Q: The target is Replication factor A protein 3 from Pezizomycotina.

Target sequence: MSEATPRILASHLEQFSHRSVRIVGRVRQLRGETGTIDAGGQITCHLTRDTHWQLNHAFEIIGKVQQDLSVKVLASTDMGPEGNIDFSAVEAVVEATHRHHEIFYEKEQ

Starting minibinder: MDPVEILIADLKKELEMMRDKLRKMEADAGVDDDEVEEFRETYEEFEAGYIKIVEGYEAAIAAEAQ

This is the structural model for those sequences.
């Protein structure tokens, strides 16, 4: 079974410390190598020089959750203006997947 | 492929996996009715969210076409 990278919201960060995750959210702040993405809450992200975030755009990121619950961004994809994504619907979809972890995130451990 | 379309395709695959599991739970006499109903609620919530994501995106691209 290939391991799927779980989608999470801000509320799930603690459960996924030290793991790679997917986040779909809206970029709200950019300051130097740090940014904030809103995905059911504010998530502090550490960016690289190759990361090209745009304020108020939707992004899907793959990142590693740090011990301090920030996210180190490994990859990001610009999904366009935030109006392209219904974020309340994304939150509902992600919350549903977390009720049944064994379907989506495999219980190999 | 457009990144939003990729997200939609991923969610569709997940929805299909949930539907298949629900059908198996419904057919398995060993699964408690309350467990089946709880999973059905989760499936329906996911399906509703998926539909809203698709409809929202379709509306967004239609507006750009004008």
């Amino acid at each position: 079974m290939s391991e799927a990278t779980p989608r999470i919201l801000a509320s799930h960060l603690e459960q996924f410390s030290h793991r790679s995750v997917r986040i779909v959210g809206r970029v709200r702040q950019l300051r130097g190598e740090t940014g904030t993405i809103d995905a059911g809450g504010q998530i502090t992200c550490h960016l690289t020089r190759d990361t090209h975030w745009q304020l108020n755009h939707a992004f899907e990121i793959i990142g590693k959750v740090q011990q301090d619950l920030s996210v180190k961004v490994l990859a990001s994809t610009d999904m366009g203006p935030e109006g392209n994504i219904d974020f309340s619907a994304v939150e509902a979809v992600v919350e549903a997947t977390h009720r049944h972890h064994e379907i989506f995130y495999e219980k190999e451990q | 492929m457009d990144p939003v379309e990729i997200l939609i395709a991923d969610l569709k695959k997940e929805l299909e996996m949930m539907r298949d599991k629900l059908r198996k739970m419904e057919a398995d006499a060993g699964v408690d009715d309350d467990e089946v109903e709880e999973f059905r609620e989760t499936y329906e919530e996911f399906e509703a969210g998926y539909i809203k994501i698709v409809e929202g995106y379709e509306a967004a691209i239609a507006a750009e076409a004008q």

A: Every structure and outcome here is a computed prediction, not a laboratory measurement.

Q: Is F39L predicted to strengthen the binder's hold on the target?

A: No, predicted binding stays roughly where it was. Leucine at this spot on the binder's second helix touches target H100 and I103 just as phenylalanine does, so the aromatic ring seems dispensable. The starting design remains the parent sequence, the one new mutations are made in and judged against.

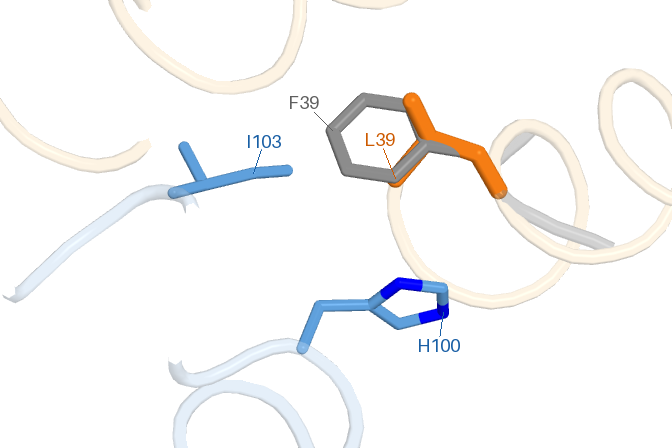
F39L beside target H100 and I103, with the old side chain gray, the new one orange and target residues blue. Each close-up shows one of several predicted models, with close polar atoms joined by dashes; a bond that most other predictions lack is treated as absent in the text.

Q: Compare the I53V+Y57S candidate with the parent sequence: which is expected to bind more tightly?

A: The parent, by a wide margin. Binder I53 rests against a hydrophobic patch of target A89, V90 and V93, and the shorter valine no longer reaches V93. Binder position 57 only grazes target N84 either way. Lost hydrophobic contact is a plausible cause, though the two mutations cannot be separated.

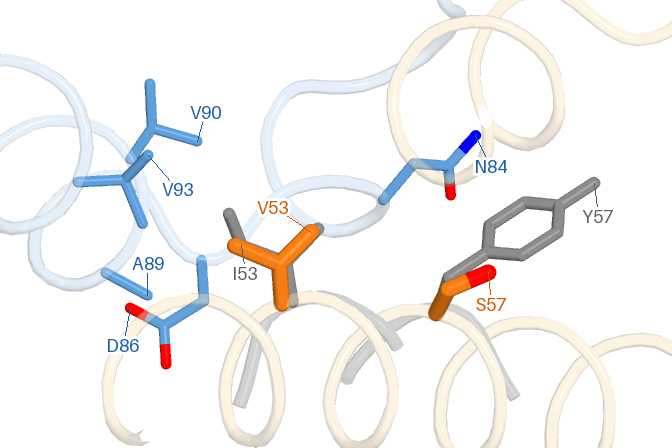
I53V+Y57S near target N84, A89, V90 and V93.

Q: Say F39T+A60L goes into the binder. Predicted gain, loss, or no real change?

A: Loss. Threonine gives up target I103 and hardly reaches H100, while binder L60 comes to rest against target N84. Since leucine is tolerated at binder position 39, a small polar side chain may cover too little there, although A60L could share the blame.

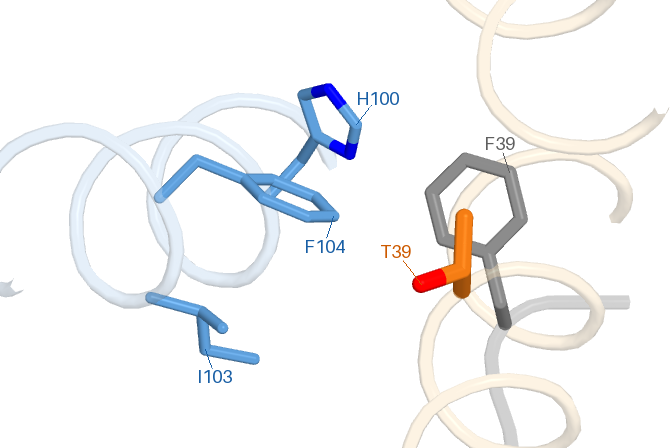
F39T with target H100, I103 and F104.

Q: Could V4T+E14S cost the binder some of its grip?

A: Yes, the modelled grip loosens. On the binder's first helix, polar T4 only brushes target M79 and I85, where valine nestles, and neighboring P3 loses M79. Binder S14 keeps target F104 but drops the salt bridge to target R7. Either mutation could be responsible.

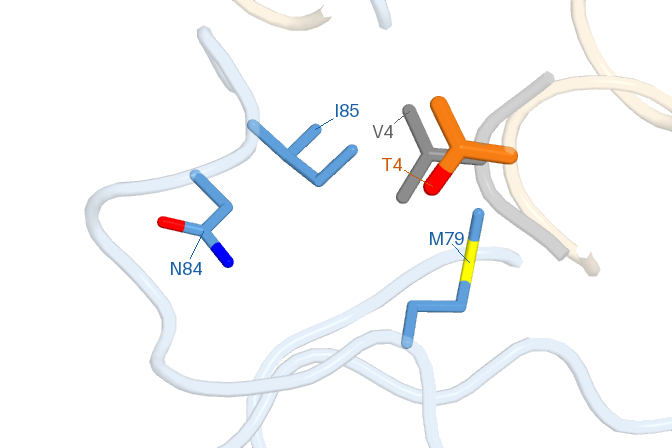
V4T with target M79, N84 and I85.

Q: Is K52Q predicted to improve on the parent sequence?

A: No, they are roughly equal. The lysine skims target D86 and A89, and glutamine settles against A89. Elsewhere, binder Y57 picks up target N84 while binder L11 loses target V93. The mutation is not kept.

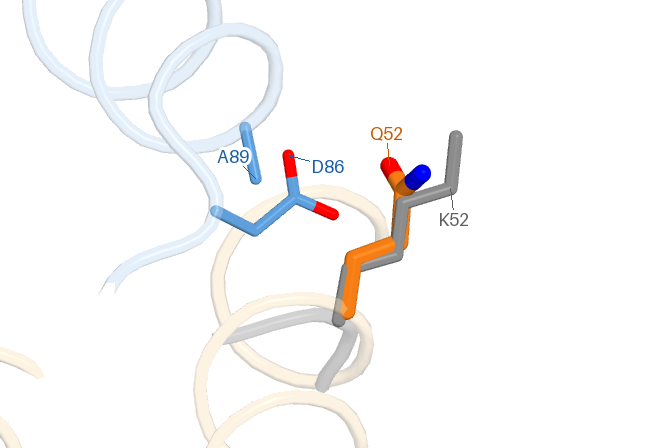
K52Q beside target D86 and A89.

Q: Is the binder worse after L7K+I53R?

A: Yes, it is predicted to bind far worse. In the parent, binder L7 covers target M79, and I53 covers target A89, V90 and V93. The candidate cannot be placed reliably on the target, so its contacts are unknown. Burying charges against these nonpolar surfaces is probably costly.

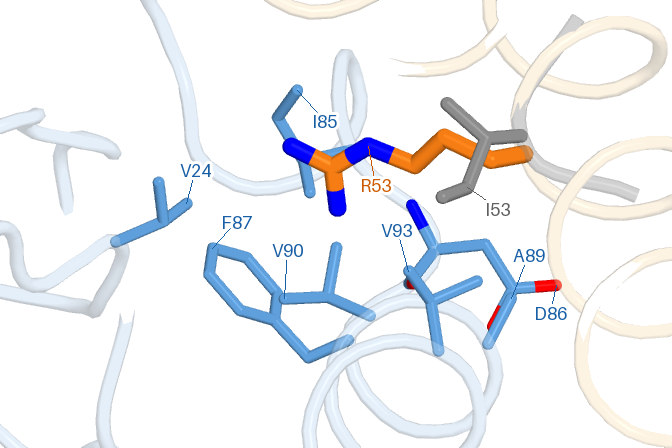
I53R, laid onto the earlier design's pose, near target I85, A89, V90 and V93.

Q: Does L7F+E14Q strengthen the binder's predicted hold?

A: Yes, predicted binding strengthens, and this becomes the parent sequence. Where leucine meets only target M79, binder F7 spreads across target R7, V24, M79, I85 and V90. Binder Q14 stays against target F104 but lacks glutamate's salt bridge to target R7. The larger ring filling a mostly hydrophobic hollow is the likeliest explanation, though neither mutation appears alone.

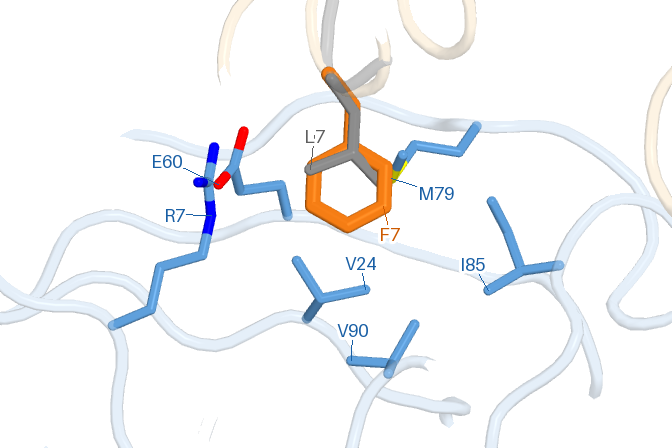
L7F among target R7, V24, E60, M79, I85 and V90.

Q: Between K21R and the new parent sequence, which is expected to bind more tightly?

A: Neither; they look equivalent, and lysine stays. Both side chains lie against target I103, but arginine loses the salt bridge to target E102. That charge pair seems to contribute little, as is common where water competes for the charges.

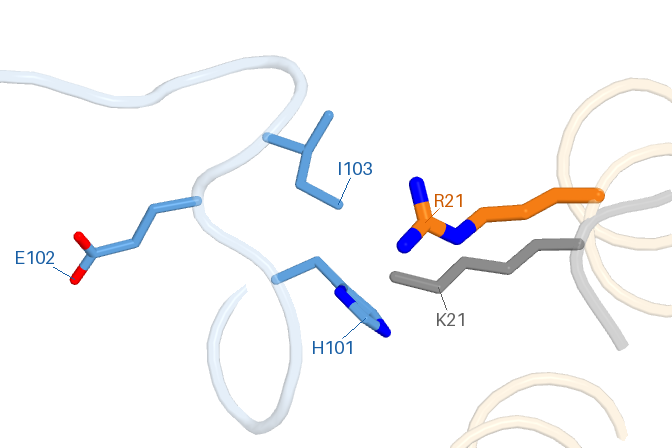
K21R near target H101, E102 and I103.

Q: Suppose the binder carries E45W+I53S. Gain, loss, or no real change?

A: A large predicted loss. Binder W45 trades a salt bridge with target R99 for contact along A92, E95, A96 and R99. Binder S53, however, leaves target V90 and V93 and scarcely meets A89. The tryptophan's own effect is unclear, but uncovering that hydrophobic patch probably hurts.

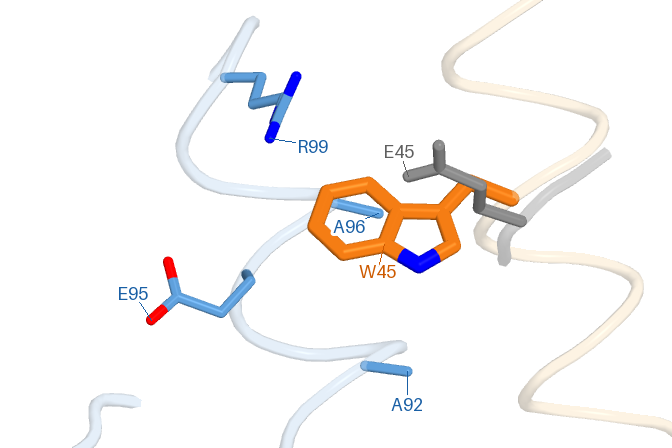
E45W alongside target A92, E95, A96 and R99.

Q: Could P3Y+F7L cost the binder some grip?

A: Yes, the computed grip loosens. Binder Y3 keeps proline's contact with target T77 but loses M79, and binder position 7 shrinks back to touching target M79 alone. This fits the idea that the phenylalanine matters, although P3Y may also do harm.

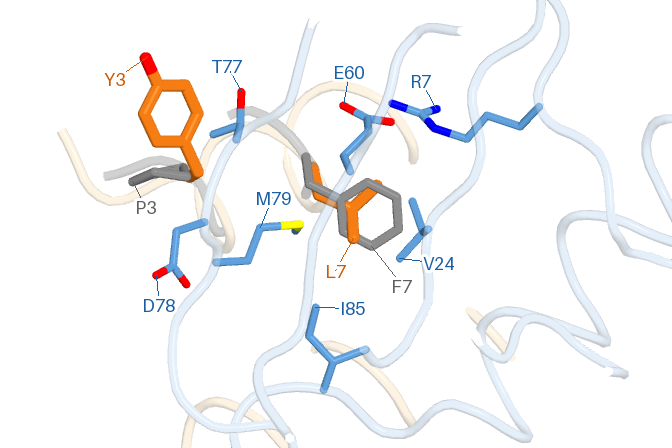
P3Y+F7L with target R7, V24, T77, M79 and I85.

Q: Is the D10Q candidate a predicted improvement?

A: No, it is roughly equal, and aspartate stays. On the binder's first helix, the salt bridge to target R7 becomes a hydrogen bond to the same residue. A neutral polar partner apparently serves that arginine about as well.

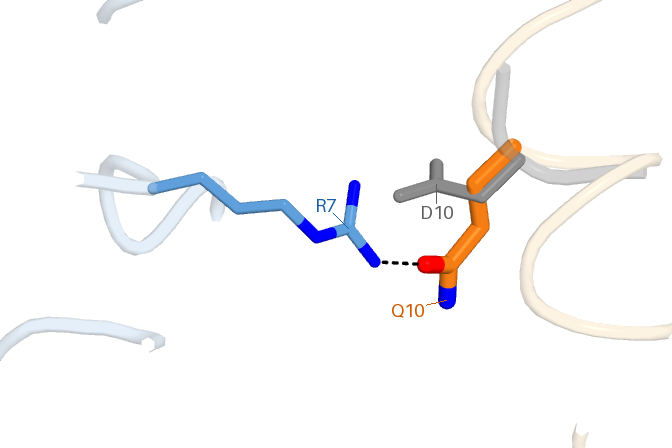
D10Q beside target R7.

Q: Does Q14L leave the binder worse than the parent sequence?

A: No, it is expected to bind about the same. Glutamine and leucine both lean on target F104, and the extra hydrophobicity brings no new contact. The parent keeps Q14.

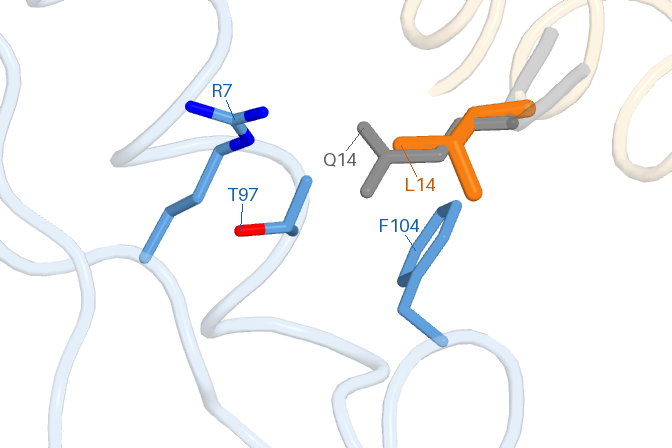
Q14L with target R7, T97 and F104.

Q: Does F46M+Y57V strengthen the hold on the target?

A: No, predicted binding gets much weaker. Binder F46 lies across V93, A96 and T97 of a target helix, and methionine loses A96. Binder V57 only skims target N84 and I85, whereas tyrosine rests against N84. Both mutations seem to thin the second helix's packing, and their shares are unknown.

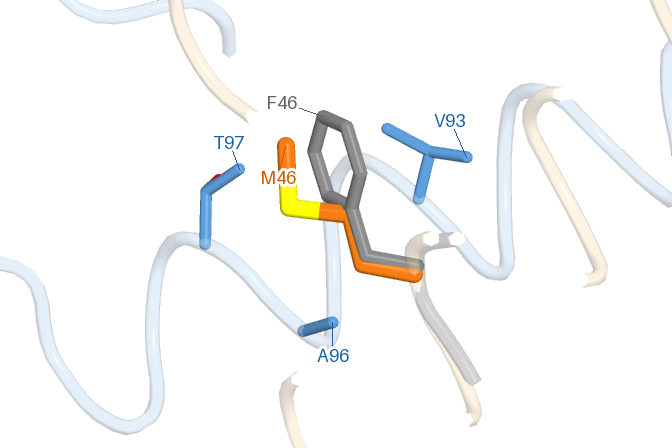
F46M against target V93, A96 and T97.

Q: Set M18A beside the parent sequence: which is modelled as binding more tightly?

A: The M18A candidate, which becomes the parent sequence. Methionine touches target F104, while alanine touches both I103 and F104 and forms a backbone-to-backbone hydrogen bond with I103. Along the same helix, binder D10 gains a salt bridge to target R22, binder M17 reaches target F104, and binder Q14 swaps its packing against F104 for a hydrogen bond to that residue's backbone. Removing bulk probably lets the first helix sit closer.

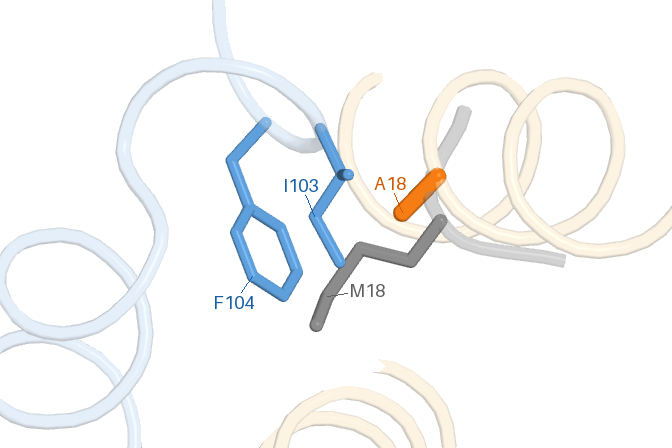
M18A next to target I103 and F104.

Q: Say G56T is built in. Gain, loss, or no real change?

A: No real change is predicted, so glycine stays. It has no consistent target partner, while threonine reaches from the binder's second helix to target I85 and D86. The contacts do not explain why this brings no benefit.

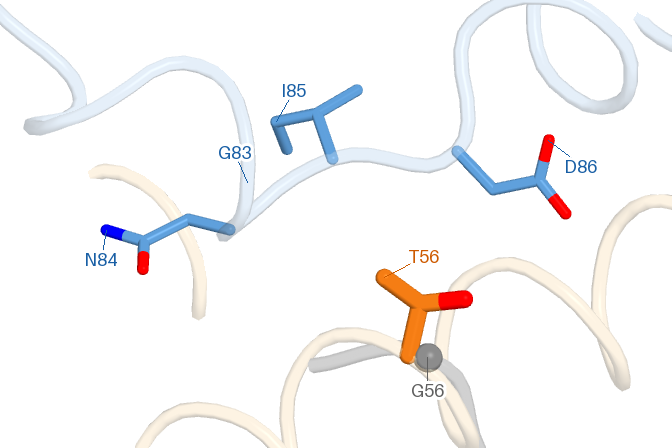
G56T near target G83, N84, I85 and D86.

Q: Might F46N cost the binder some of its grip?

A: Yes, the predicted grip loosens. In this parent, binder F46 covers target V93, A96, T97 and F104. Asparagine keeps F104 and hydrogen bonds to the backbone of V93, but that bond apparently cannot replace the ring's broad nonpolar contact. Binder Q14 and M17 also lose contacts around target F104 and Y105.

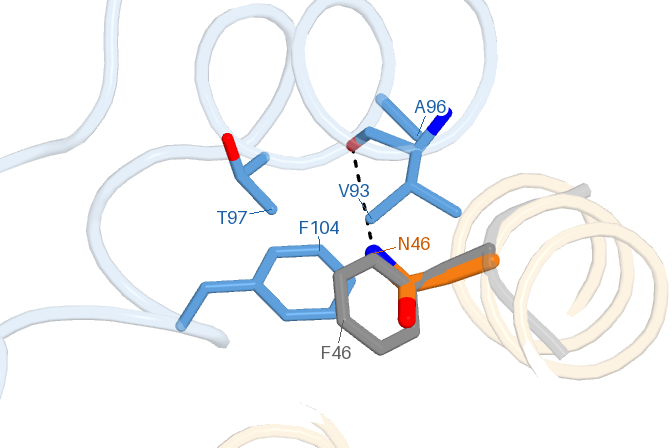
F46N with target V93, A96, T97 and F104.

Q: Is K21L+T42W predicted to be an improvement on the parent sequence?

A: No, a large step backward. Binder L21 retains target I103 but cannot make lysine's hydrogen bonds to the backbone of target E102 and Y105. Binder W42 adds target I103 and a hydrogen bond to the A96 backbone, yet loses threonine's bond to target H100. Binder Q14 loses its backbone bond too, and M17 leaves target F104 and Y105. Lost polar contacts, crowding by tryptophan, or both may be the cause.

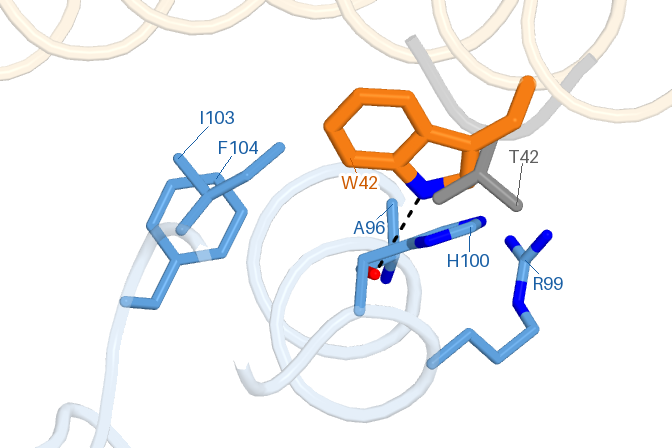
T42W among target A96, R99, H100, I103 and F104.

Q: Is the binder worse after E38D+G56T?

A: No, its computed binding is about the same. Either acid at binder position 38 only grazes target H100, and binder T56 again meets target I85 and D86 without evident benefit. Neither mutation is carried forward.

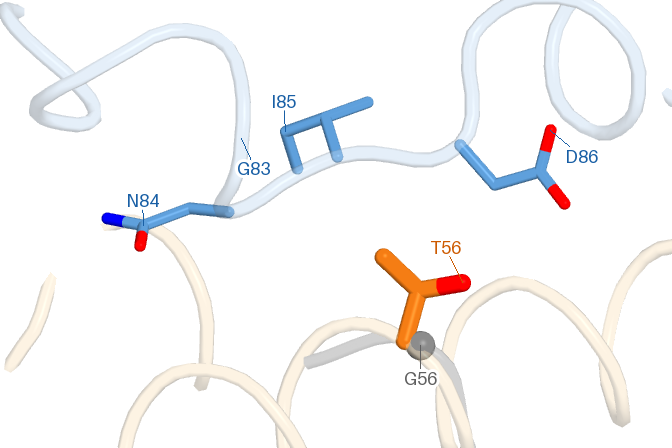
G56T from the E38D+G56T candidate, with target G83, N84, I85 and D86.

Q: Does K24R+G56T strengthen the binder's hold?

A: No, predicted binding stays roughly where it was, and the parent sequence stands. Neither lysine nor arginine at binder position 24 engages the target consistently, and binder T56 makes the same contacts with target I85 and D86 as it does alone.

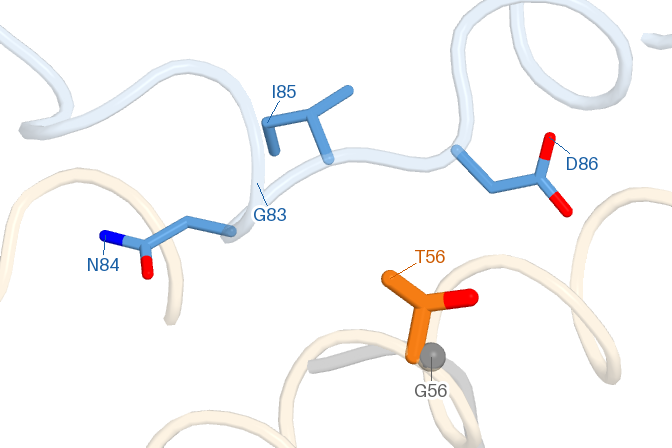
G56T from the K24R+G56T candidate, with target G83, N84, I85 and D86.

Q: Which design comes out best overall?

A: The one carrying L7F+E14Q+M18A. It is predicted to bind far better than the starting design, and its interface is modelled with confidence.

Final sequence: MDPVEIFIADLKKQLEMARDKLRKMEADAGVDDDEVEEFRETYEEFEAGYIKIVEGYEAAIAAEAQ

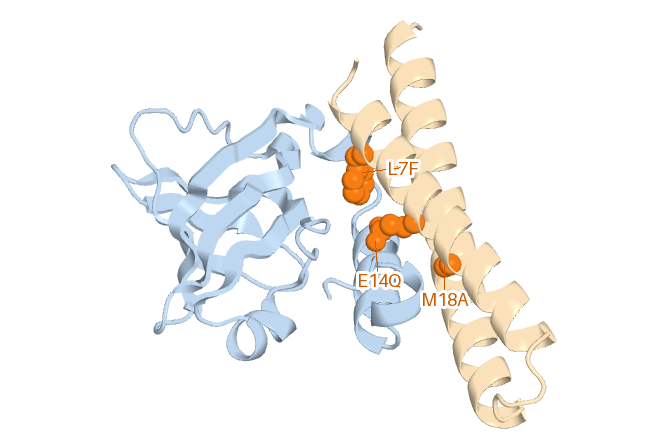
The whole final complex, with the target pale blue, the binder pale orange and the side chains that differ from the start as orange spheres.

Q: What does this target want from a binder?

A: The predictions favor hydrophobic anchors on both binder helices: phenylalanine at position 7 against target V24, M79, I85 and V90, phenylalanine at 46 over target V93, A96, T97 and F104, and isoleucine at 53 beside target A89 and V90. Of these, only position 46 is probed by a single mutation. Paired mutations also suggest keeping binder positions 4 and 39 nonpolar, and leucine does as well as phenylalanine at 39.

Near target I103 and F104, they favor a small residue, alanine, at binder position 18, which seems to let A18, Q14 and K21 hydrogen bond to the target's backbone. Binder T42 supplies a hydrogen bond to target H100, and either aspartate or glutamine at binder position 10 can partner target R7.

They disfavor shrinking the anchors, making them polar or charged, and combining leucine at 21 with tryptophan at 42. Extra contact at the rim, as at binder positions 52 and 56, brings no clear predicted gain.